Scientist: What is the target, and where is the site?

Colleague: It is the RNA-binding protein YhbY, and the site spans helices and their neighbouring loops. Every structure and every effect on binding here is computed rather than measured.

Scientist: The target sequence is: MLNGKKRSYLKSLANGIKSTNQIGKDGISKEFLDQLDDQLRAREIVKVTILDNCGIDAKEAANHVCEAIRAEFVQAIGNKFTIYKRNNEKPVIVFPGHEQAKAKDKRTPVSKRLSKKEVNELIAKSKKRPSKKK

Our starting minibinder, of 71 residues, is: QSRAAIAKNLLRFYFGHFQYMLSKGKKREAAIRELRRNFSRRINSPKYKEIFSPEERRRLLKELEEEAKKS

In silico complex, binder last:
Amino acid sequence: MLNGKKRSYLKSLANGIKSTNQIGKDGISKEFLDQLDDQLRAREIVKVTILDNCGIDAKEAANHVCEAIRAEFVQAIGNKFTIYKRNNEKPVIVFPGHEQAKAKDKRTPVSKRLSKKEVNELIAKSKKRPSKKK
Amino acid sequence: QSRAAIAKNLLRFYFGHFQYMLSKGKKREAAIRELRRNFSRRINSPKYKEIFSPEERRRLLKELEEEAKKS
Repeated sequence: MLNGKKRSYLKSLANGIKSTNQIGKDGISKEFLDQLDDQLRAREIVKVTILDNCGIDAKEAANHVCEAIRAEFVQAIGNKFTIYKRNNEKPVIVFPGHEQAKAKDKRTPVSKRLSKKEVNELIAKSKKRPSKKK
Repeated sequence: QSRAAIAKNLLRFYFGHFQYMLSKGKKREAAIRELRRNFSRRINSPKYKEIFSPEERRRLLKELEEEAKKS
């Protein structure tokens, strides 16, 4: 569950990532939801764009998606929304003030403790381009 | 955005969620009950009451259910 400090940190990360997913006239298919859930497992945070032809606002679409794949809402700005899903087995995002909790996972080498900037780069580098509306 | 486009996109969103529930192993009858509950709540909210008449809202729900039962 996200508290206000965690949500605020995730919003700052979201501002630095590009949308990797689009909801268009094909709507929200099971393939889209499966792919989105897989991305959340890998990155814990994803940004989705809602194309203008959908007729559904970003917050309502985000709530629908979060219910379907059990993700948590982060923010909706304009035609984009961001969601978060913790991966308890392989956490990626380290919240400020909780860095020791990630460090107790000693399988991660010391050189892999990531700053906010490095997390943003990992999220951006591992994004996949979904099908674009043409 | 036309009312027809809004209705089409709502039905697509909810049908996609329905198919997702089935793919995760939810039983069809339970998925249809959840779908009906969620769609009814959304389509009868104040936002959509301003867009759709009572008859249109009932028709959209029936259309969604019929599509779910066919698939």

That is our baseline until something beats it. Would dropping p.Asn9Arg/p.His17Lys mean missing a better binder?

Colleague: No, drop it; predicted binding declines. Both replacements add positive charge to binder helix 1. Neither this design nor the starting one has a reliable placement on the target, so contacts can't explain the decline.

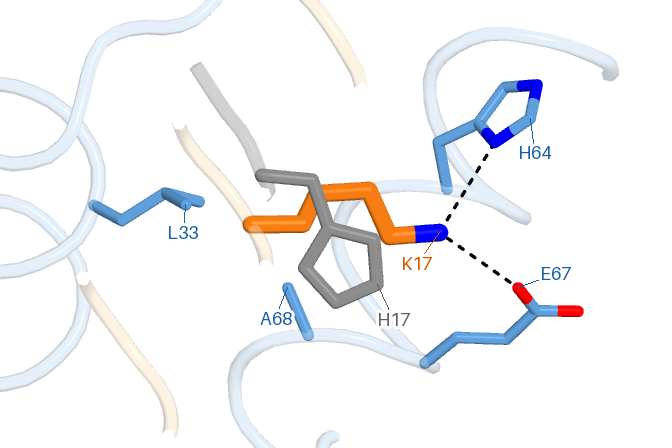
The p.His17Lys replacement with target Leu33, His64, Glu67 and Ala68; close-ups show old side chains gray, new ones orange and target residues blue. Each close-up shows one of several predicted models, with close polar atoms joined by dashes; only those that persist from model to model count as bonds in the text.

Scientist: Good or bad for binding: p.Asn9Arg/p.Met21Asp?

Colleague: Neither, by prediction. Helix 1 gains two opposite charges, and the binder's placement stays uncertain.

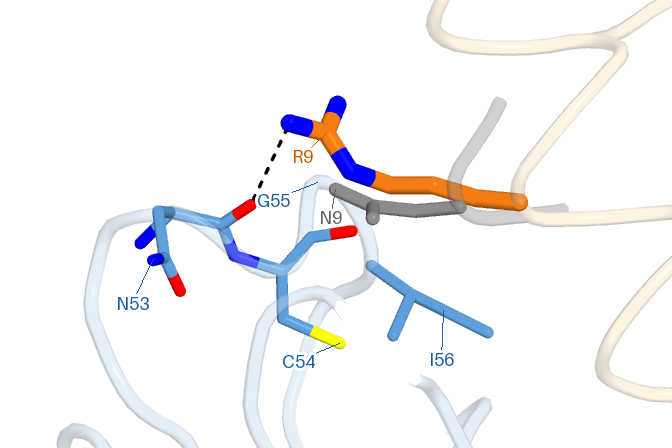
The p.Asn9Arg replacement with target Asn53 through Ile56.

Scientist: Does p.Gln19Glu/p.Lys24Arg retain less affinity than the baseline?

Colleague: No, predicted affinity is about the same. Adding an acid and exchanging one base for another in helix 1 leaves the docking unresolved.

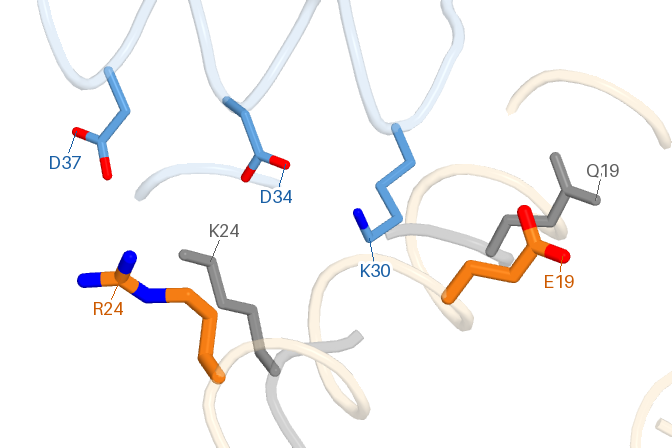
The p.Gln19Glu/p.Lys24Arg replacements with target Lys30, Asp34 and Asp37.

Scientist: I'm tempted to drop p.Met21Asp/p.Asn38His. Would I miss a better binder?

Colleague: No, it is expected to bind about the same. An acid in helix 1 and a histidine in helix 2 still give no dependable pose.

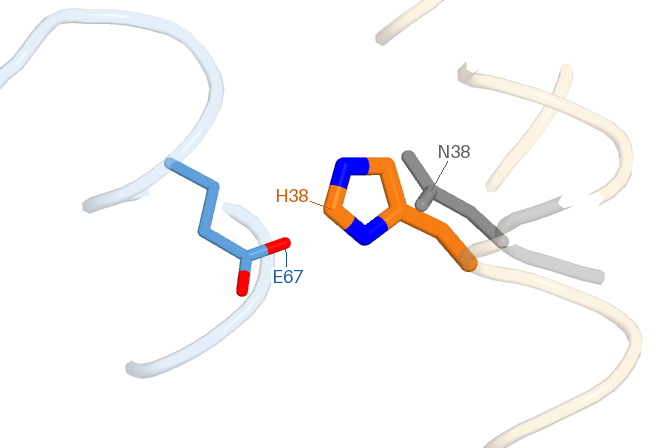
The p.Asn38His replacement with target Glu67.

Scientist: Is p.Phe13Met/p.Tyr20Lys good or bad for binding?

Colleague: Bad, as modelled. Helix 1 loses two aromatic rings, but without a trustworthy pose the cause is unclear.

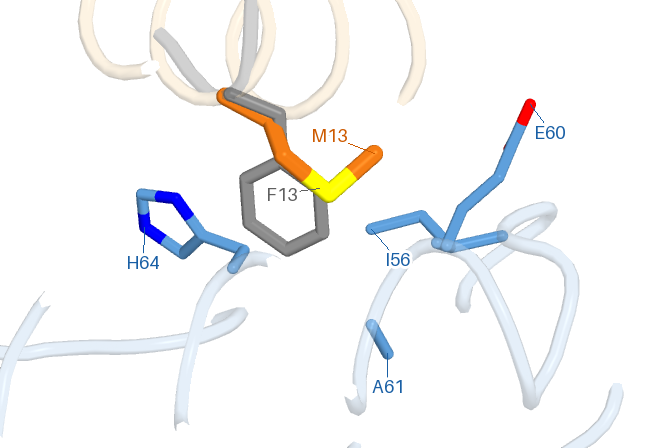
The p.Phe13Met replacement, with the old binder laid onto the new pose, beside target Ile56, Glu60, Ala61 and His64.

Scientist: Does p.Gln1Pro/p.Arg42Phe give up affinity?

Colleague: No, computed affinity holds about level. Proline at the binder's tip and an aromatic ring in helix 2 don't settle where it sits.

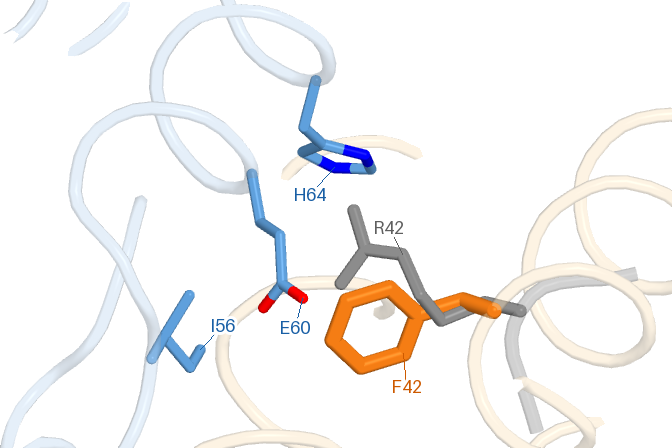
The p.Arg42Phe replacement with target Ile56, Glu60 and His64.

Scientist: Would discarding p.Arg12Gln/p.Arg42Leu cost us a better binder?

Colleague: No, predicted binding is much the same. Helices 1 and 2 each lose a positive charge, and docking remains uncertain. The start is still our baseline.

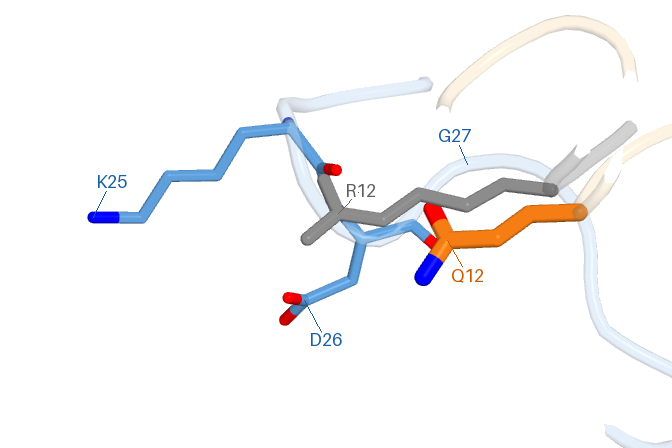
The p.Arg12Gln replacement with target Lys25, Asp26 and Gly27.

Scientist: Good or bad: p.Ile6Val/p.Phe13Met?

Colleague: Good; predicted binding is far better, and this becomes the baseline. The binder now has a well-defined pose. In helix 1, Met13 nestles against target Ile28, Ile56 and His64, while Val6 makes no consistent contact. Flexible, nonpolar methionine plausibly suits that largely hydrophobic patch. But it also appears in the poorer design with p.Tyr20Lys, so context seems to matter, and neither replacement earns sole credit.

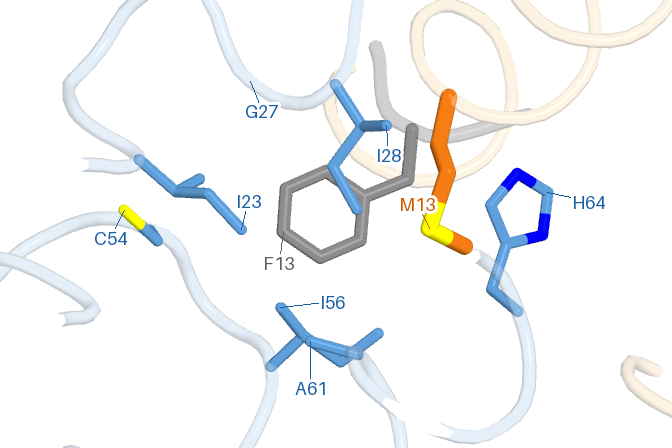
The p.Phe13Met replacement with target residues including Ile28, Ile56 and His64.

Scientist: Does p.Gln1Pro/p.Met21Asp retain less affinity than that baseline?

Colleague: No, it is predicted to hold more, so both replacements carry forward. Neither old residue has a steady contact. Now Pro1, in the terminal loop, grazes target Gly55, and Asp21, in helix 1, grazes target Ala68, while binder Asn38 loses its hydrogen bond to target Glu67. Those changes don't explain the gain.

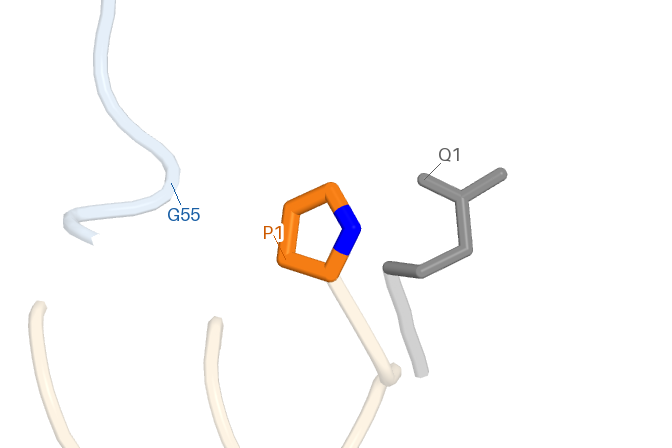
The p.Gln1Pro replacement with target Gly55.

Scientist: If I drop p.Leu10Glu/p.Tyr20Arg, do I miss a better binder?

Colleague: No, drop it; modelled binding falls sharply. Both sit in helix 1. Leu10 only brushes target Glu60, whereas Glu10 rests on target Ile56 and brings like charge near Glu60. Binder Tyr20 lies against target Leu33, Asp34, Ala68 and Ile69 and hydrogen-bonds to Asp37. Arginine keeps the Leu33 and Ile69 packing, forms salt bridges with both aspartates and hydrogen-bonds to Ala68's backbone.

Elsewhere, binder Val6 gains contact with target Gly55, but binder Arg12 loses its bond to target Lys25's backbone, and binder Tyr48 leaves target Glu60. Repulsion, the missing ring or both may outweigh the new salt bridges.

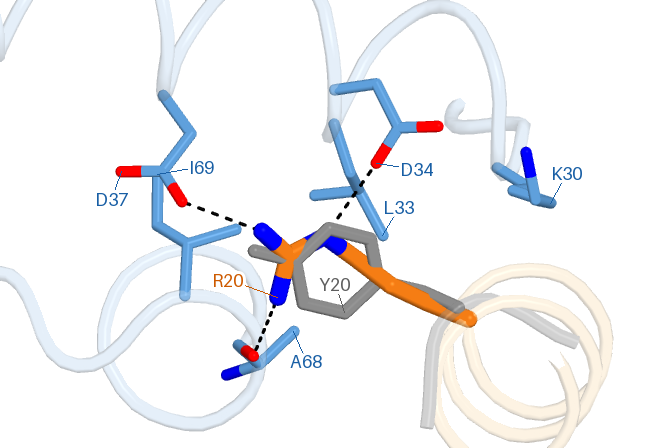
The p.Tyr20Arg replacement with target residues including Leu33, Asp34, Asp37, Ala68 and Ile69.

Scientist: Good or bad for binding: p.Asn38Glu/p.Arg42Ile?

Colleague: Bad, by prediction. In helix 2, Asn38 skims target Glu67 and Arg42 forms a salt bridge with target Glu60; neither new residue keeps a steady contact. Removing a base and adding an acid probably suits this acidic surface poorly.

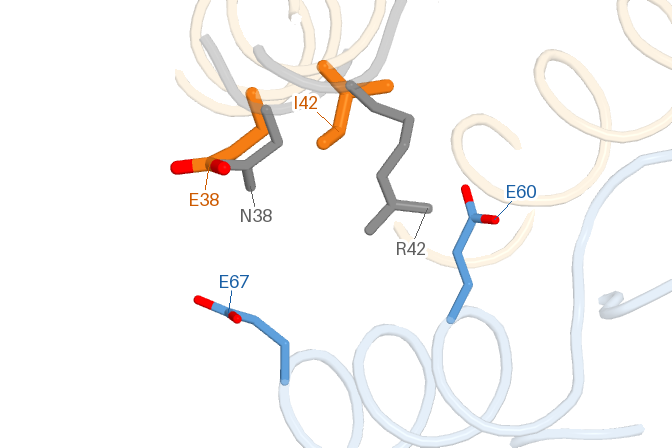
The p.Asn38Glu/p.Arg42Ile replacements with target Glu60 and Glu67.

Scientist: Does p.Tyr14Arg/p.Gln19Met retain less affinity?

Colleague: Yes, far less, as computed. In baseline helix 1, Tyr14 leans on target His64 and Gln19 on target Lys30. The new design has no reliable pose. Losing aromatic packing could be responsible, but the replacements aren't separated.

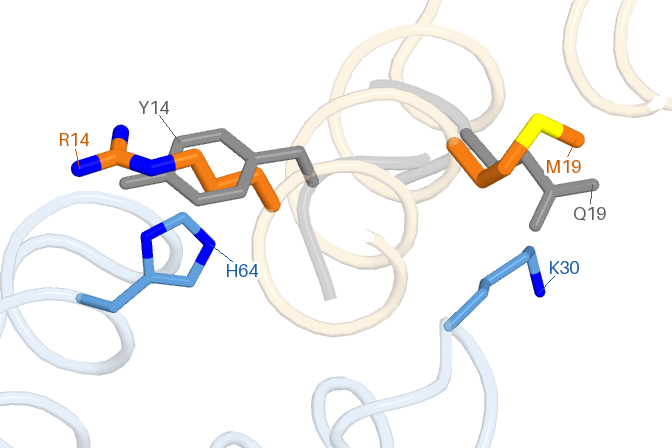
The p.Tyr14Arg/p.Gln19Met replacements with target Lys30 and His64.

Scientist: Would leaving out p.Pro1Gly/p.His17Phe mean missing a better binder?

Colleague: No, predicted binding is far worse. Baseline Pro1 hardly reaches target Gly55, while His17, in helix 1, sits against target Glu67 and Ala68. With the replacements, docking becomes uncertain. A larger, nonpolar ring may fit badly beside that glutamate, though glycine could contribute.

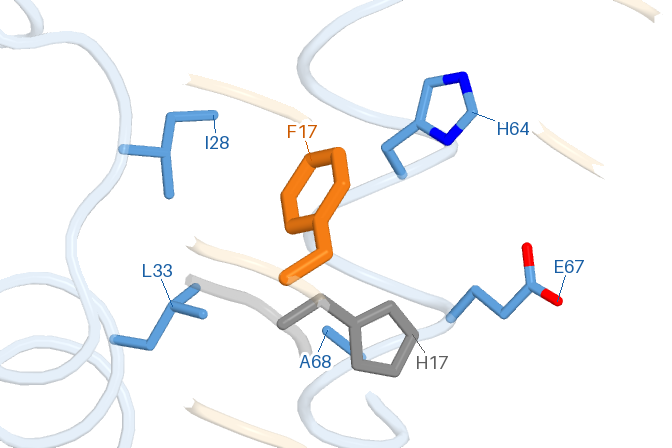
The p.His17Phe replacement with target Ile28, Leu33, His64, Glu67 and Ala68.

Scientist: Is p.Tyr14Leu/p.Gly16Lys good or bad?

Colleague: Very bad for modelled binding, with no dependable pose left. Gly16, in helix 1, lightly touches target Ile28, Ser29, Lys30 and Leu33, so lysine may lack room or be repelled by Lys30. The binder also again loses the ring that meets target His64. Either could matter.

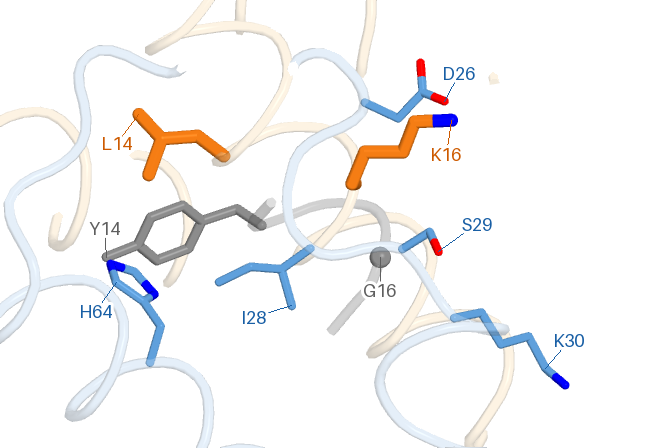
The p.Tyr14Leu/p.Gly16Lys replacements with target Asp26, Ile28, Ser29, Lys30 and His64.

Scientist: On the current baseline, does p.Gln19Glu/p.Lys24Arg give up affinity?

Colleague: No, expected affinity is about equal, and the baseline stays. Binder Glu19 rests against target Lys30, as glutamine does. Binder Lys24 forms a salt bridge with target Asp34, and arginine reaches target Asp37 too. The extra pairing brings no evident gain, perhaps because water competes for these charges.

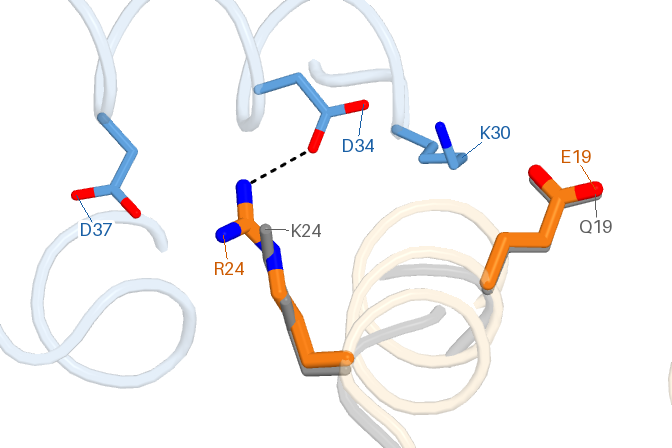
The p.Gln19Glu/p.Lys24Arg replacements with target Lys30, Asp34 and Asp37.

Scientist: I'm tempted to drop p.His17Asn/p.Tyr48His. Would I miss a better binder?

Colleague: No, drop it; predicted binding declines steeply and the placement becomes unreliable. Baseline His17 meets target Glu67 and Ala68, while Tyr48, in binder helix 3, packs against target Glu60 and hydrogen-bonds to it. The shorter side chains may fail to preserve those contacts.

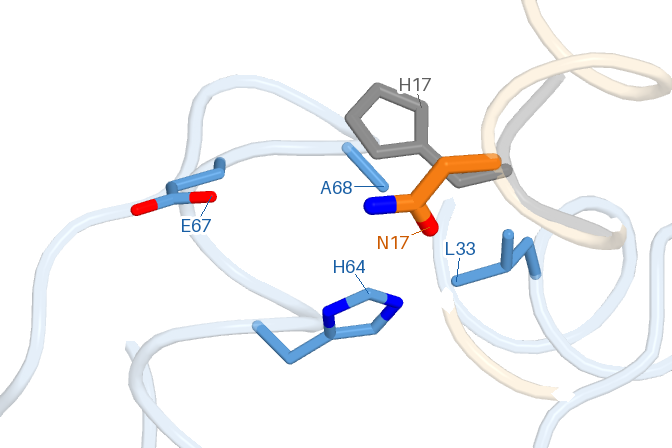
The p.His17Asn replacement with target Leu33, His64, Glu67 and Ala68.

Scientist: Good or bad: p.His17Gln/p.Arg42Asn?

Colleague: Bad for computed binding. Binder Gln17 keeps contact with target Ala68 but trades target Glu67 for packing and a hydrogen bond with His64. At binder position 42, the salt bridge to target Glu60 becomes a hydrogen bond. As with isoleucine there, the lost charge may hurt in this pose, although designs lacking it make little difference to the poorly placed start.

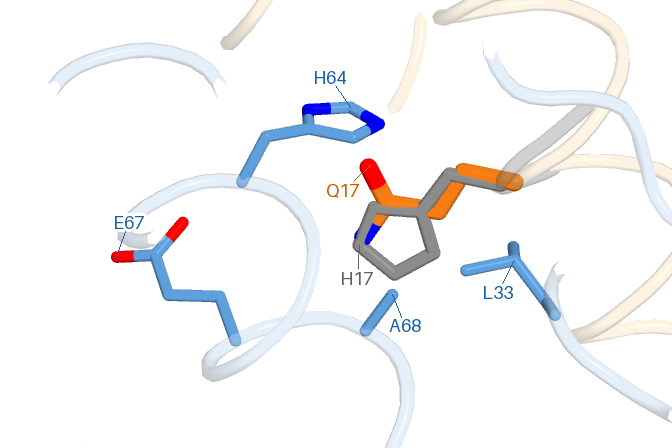
The p.His17Gln replacement with target Leu33, His64, Glu67 and Ala68.

Scientist: Does p.Gly16Ser/p.His17Ala retain less affinity than the baseline?

Colleague: No, it is predicted to retain about the same, so the baseline stands. Binder Ser16 exchanges glycine's glancing contacts for packing against target Ser29. Binder Ala17 gives up histidine's packing and just brushes target Leu33, His64 and Ala68.

Binder Asp21 and Glu34 gain salt bridges to target Arg70, and binder Asn38 settles against target Glu67. Hydrogen bonds disappear between binder Arg12 and target Lys25's backbone, and between binder Met13's backbone and target His64. Gains and losses may cancel.

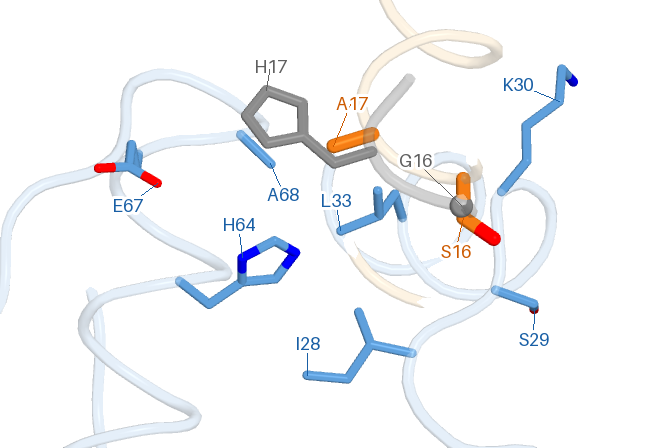
The p.Gly16Ser/p.His17Ala replacements with target residues including Ser29, Leu33, His64, Glu67 and Ala68.

Scientist: Which design comes out best overall?

Colleague: The one carrying p.Gln1Pro/p.Ile6Val/p.Phe13Met/p.Met21Asp, with a confidently modelled interface and far better predicted binding than the start. Its sequence is: PSRAAVAKNLLRMYFGHFQYDLSKGKKREAAIRELRRNFSRRINSPKYKEIFSPEERRRLLKELEEEAKKS

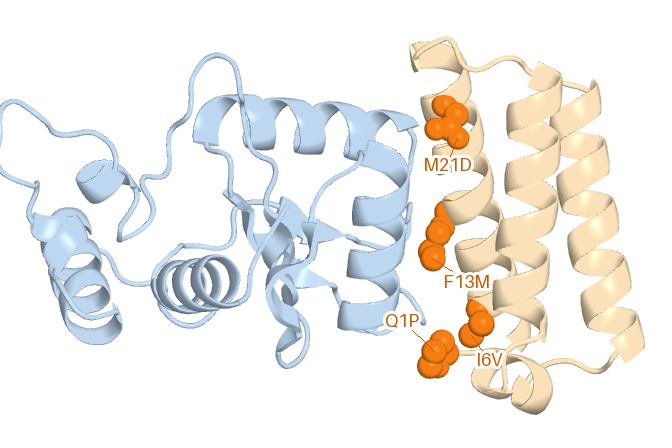
The final complex, target pale blue and binder pale orange, with side chains that differ from the start as orange spheres.

Scientist: So what does this target want from a binder?

Colleague: The predictions favor a first helix with nonpolar and aromatic packing: flexible Met13 against target Ile28, Ile56 and His64, Tyr14 against target His64, and Tyr20 across target Leu33, Ala68 and Ile69. Polar contacts surround these. Binder Asn9 bonds to target Cys54's backbone, Gln19 rests on target Lys30, and basic Arg12 and Lys24 pair with target Asp26 and Asp34, respectively. From the other helices, Arg42, Lys47 and Tyr48 converge on target Glu60. Binder positions 16 and 17 accept glycine with histidine, or serine with alanine.

Because the replacements come in pairs, the cautions are inferences. The predictions lean against acids near target Glu60 and Glu67, lysine at binder position 16, and phenylalanine, asparagine, glutamine or lysine at 17. They favor keeping the binder's three interface tyrosines and Arg42's charge over simply adding salt bridges.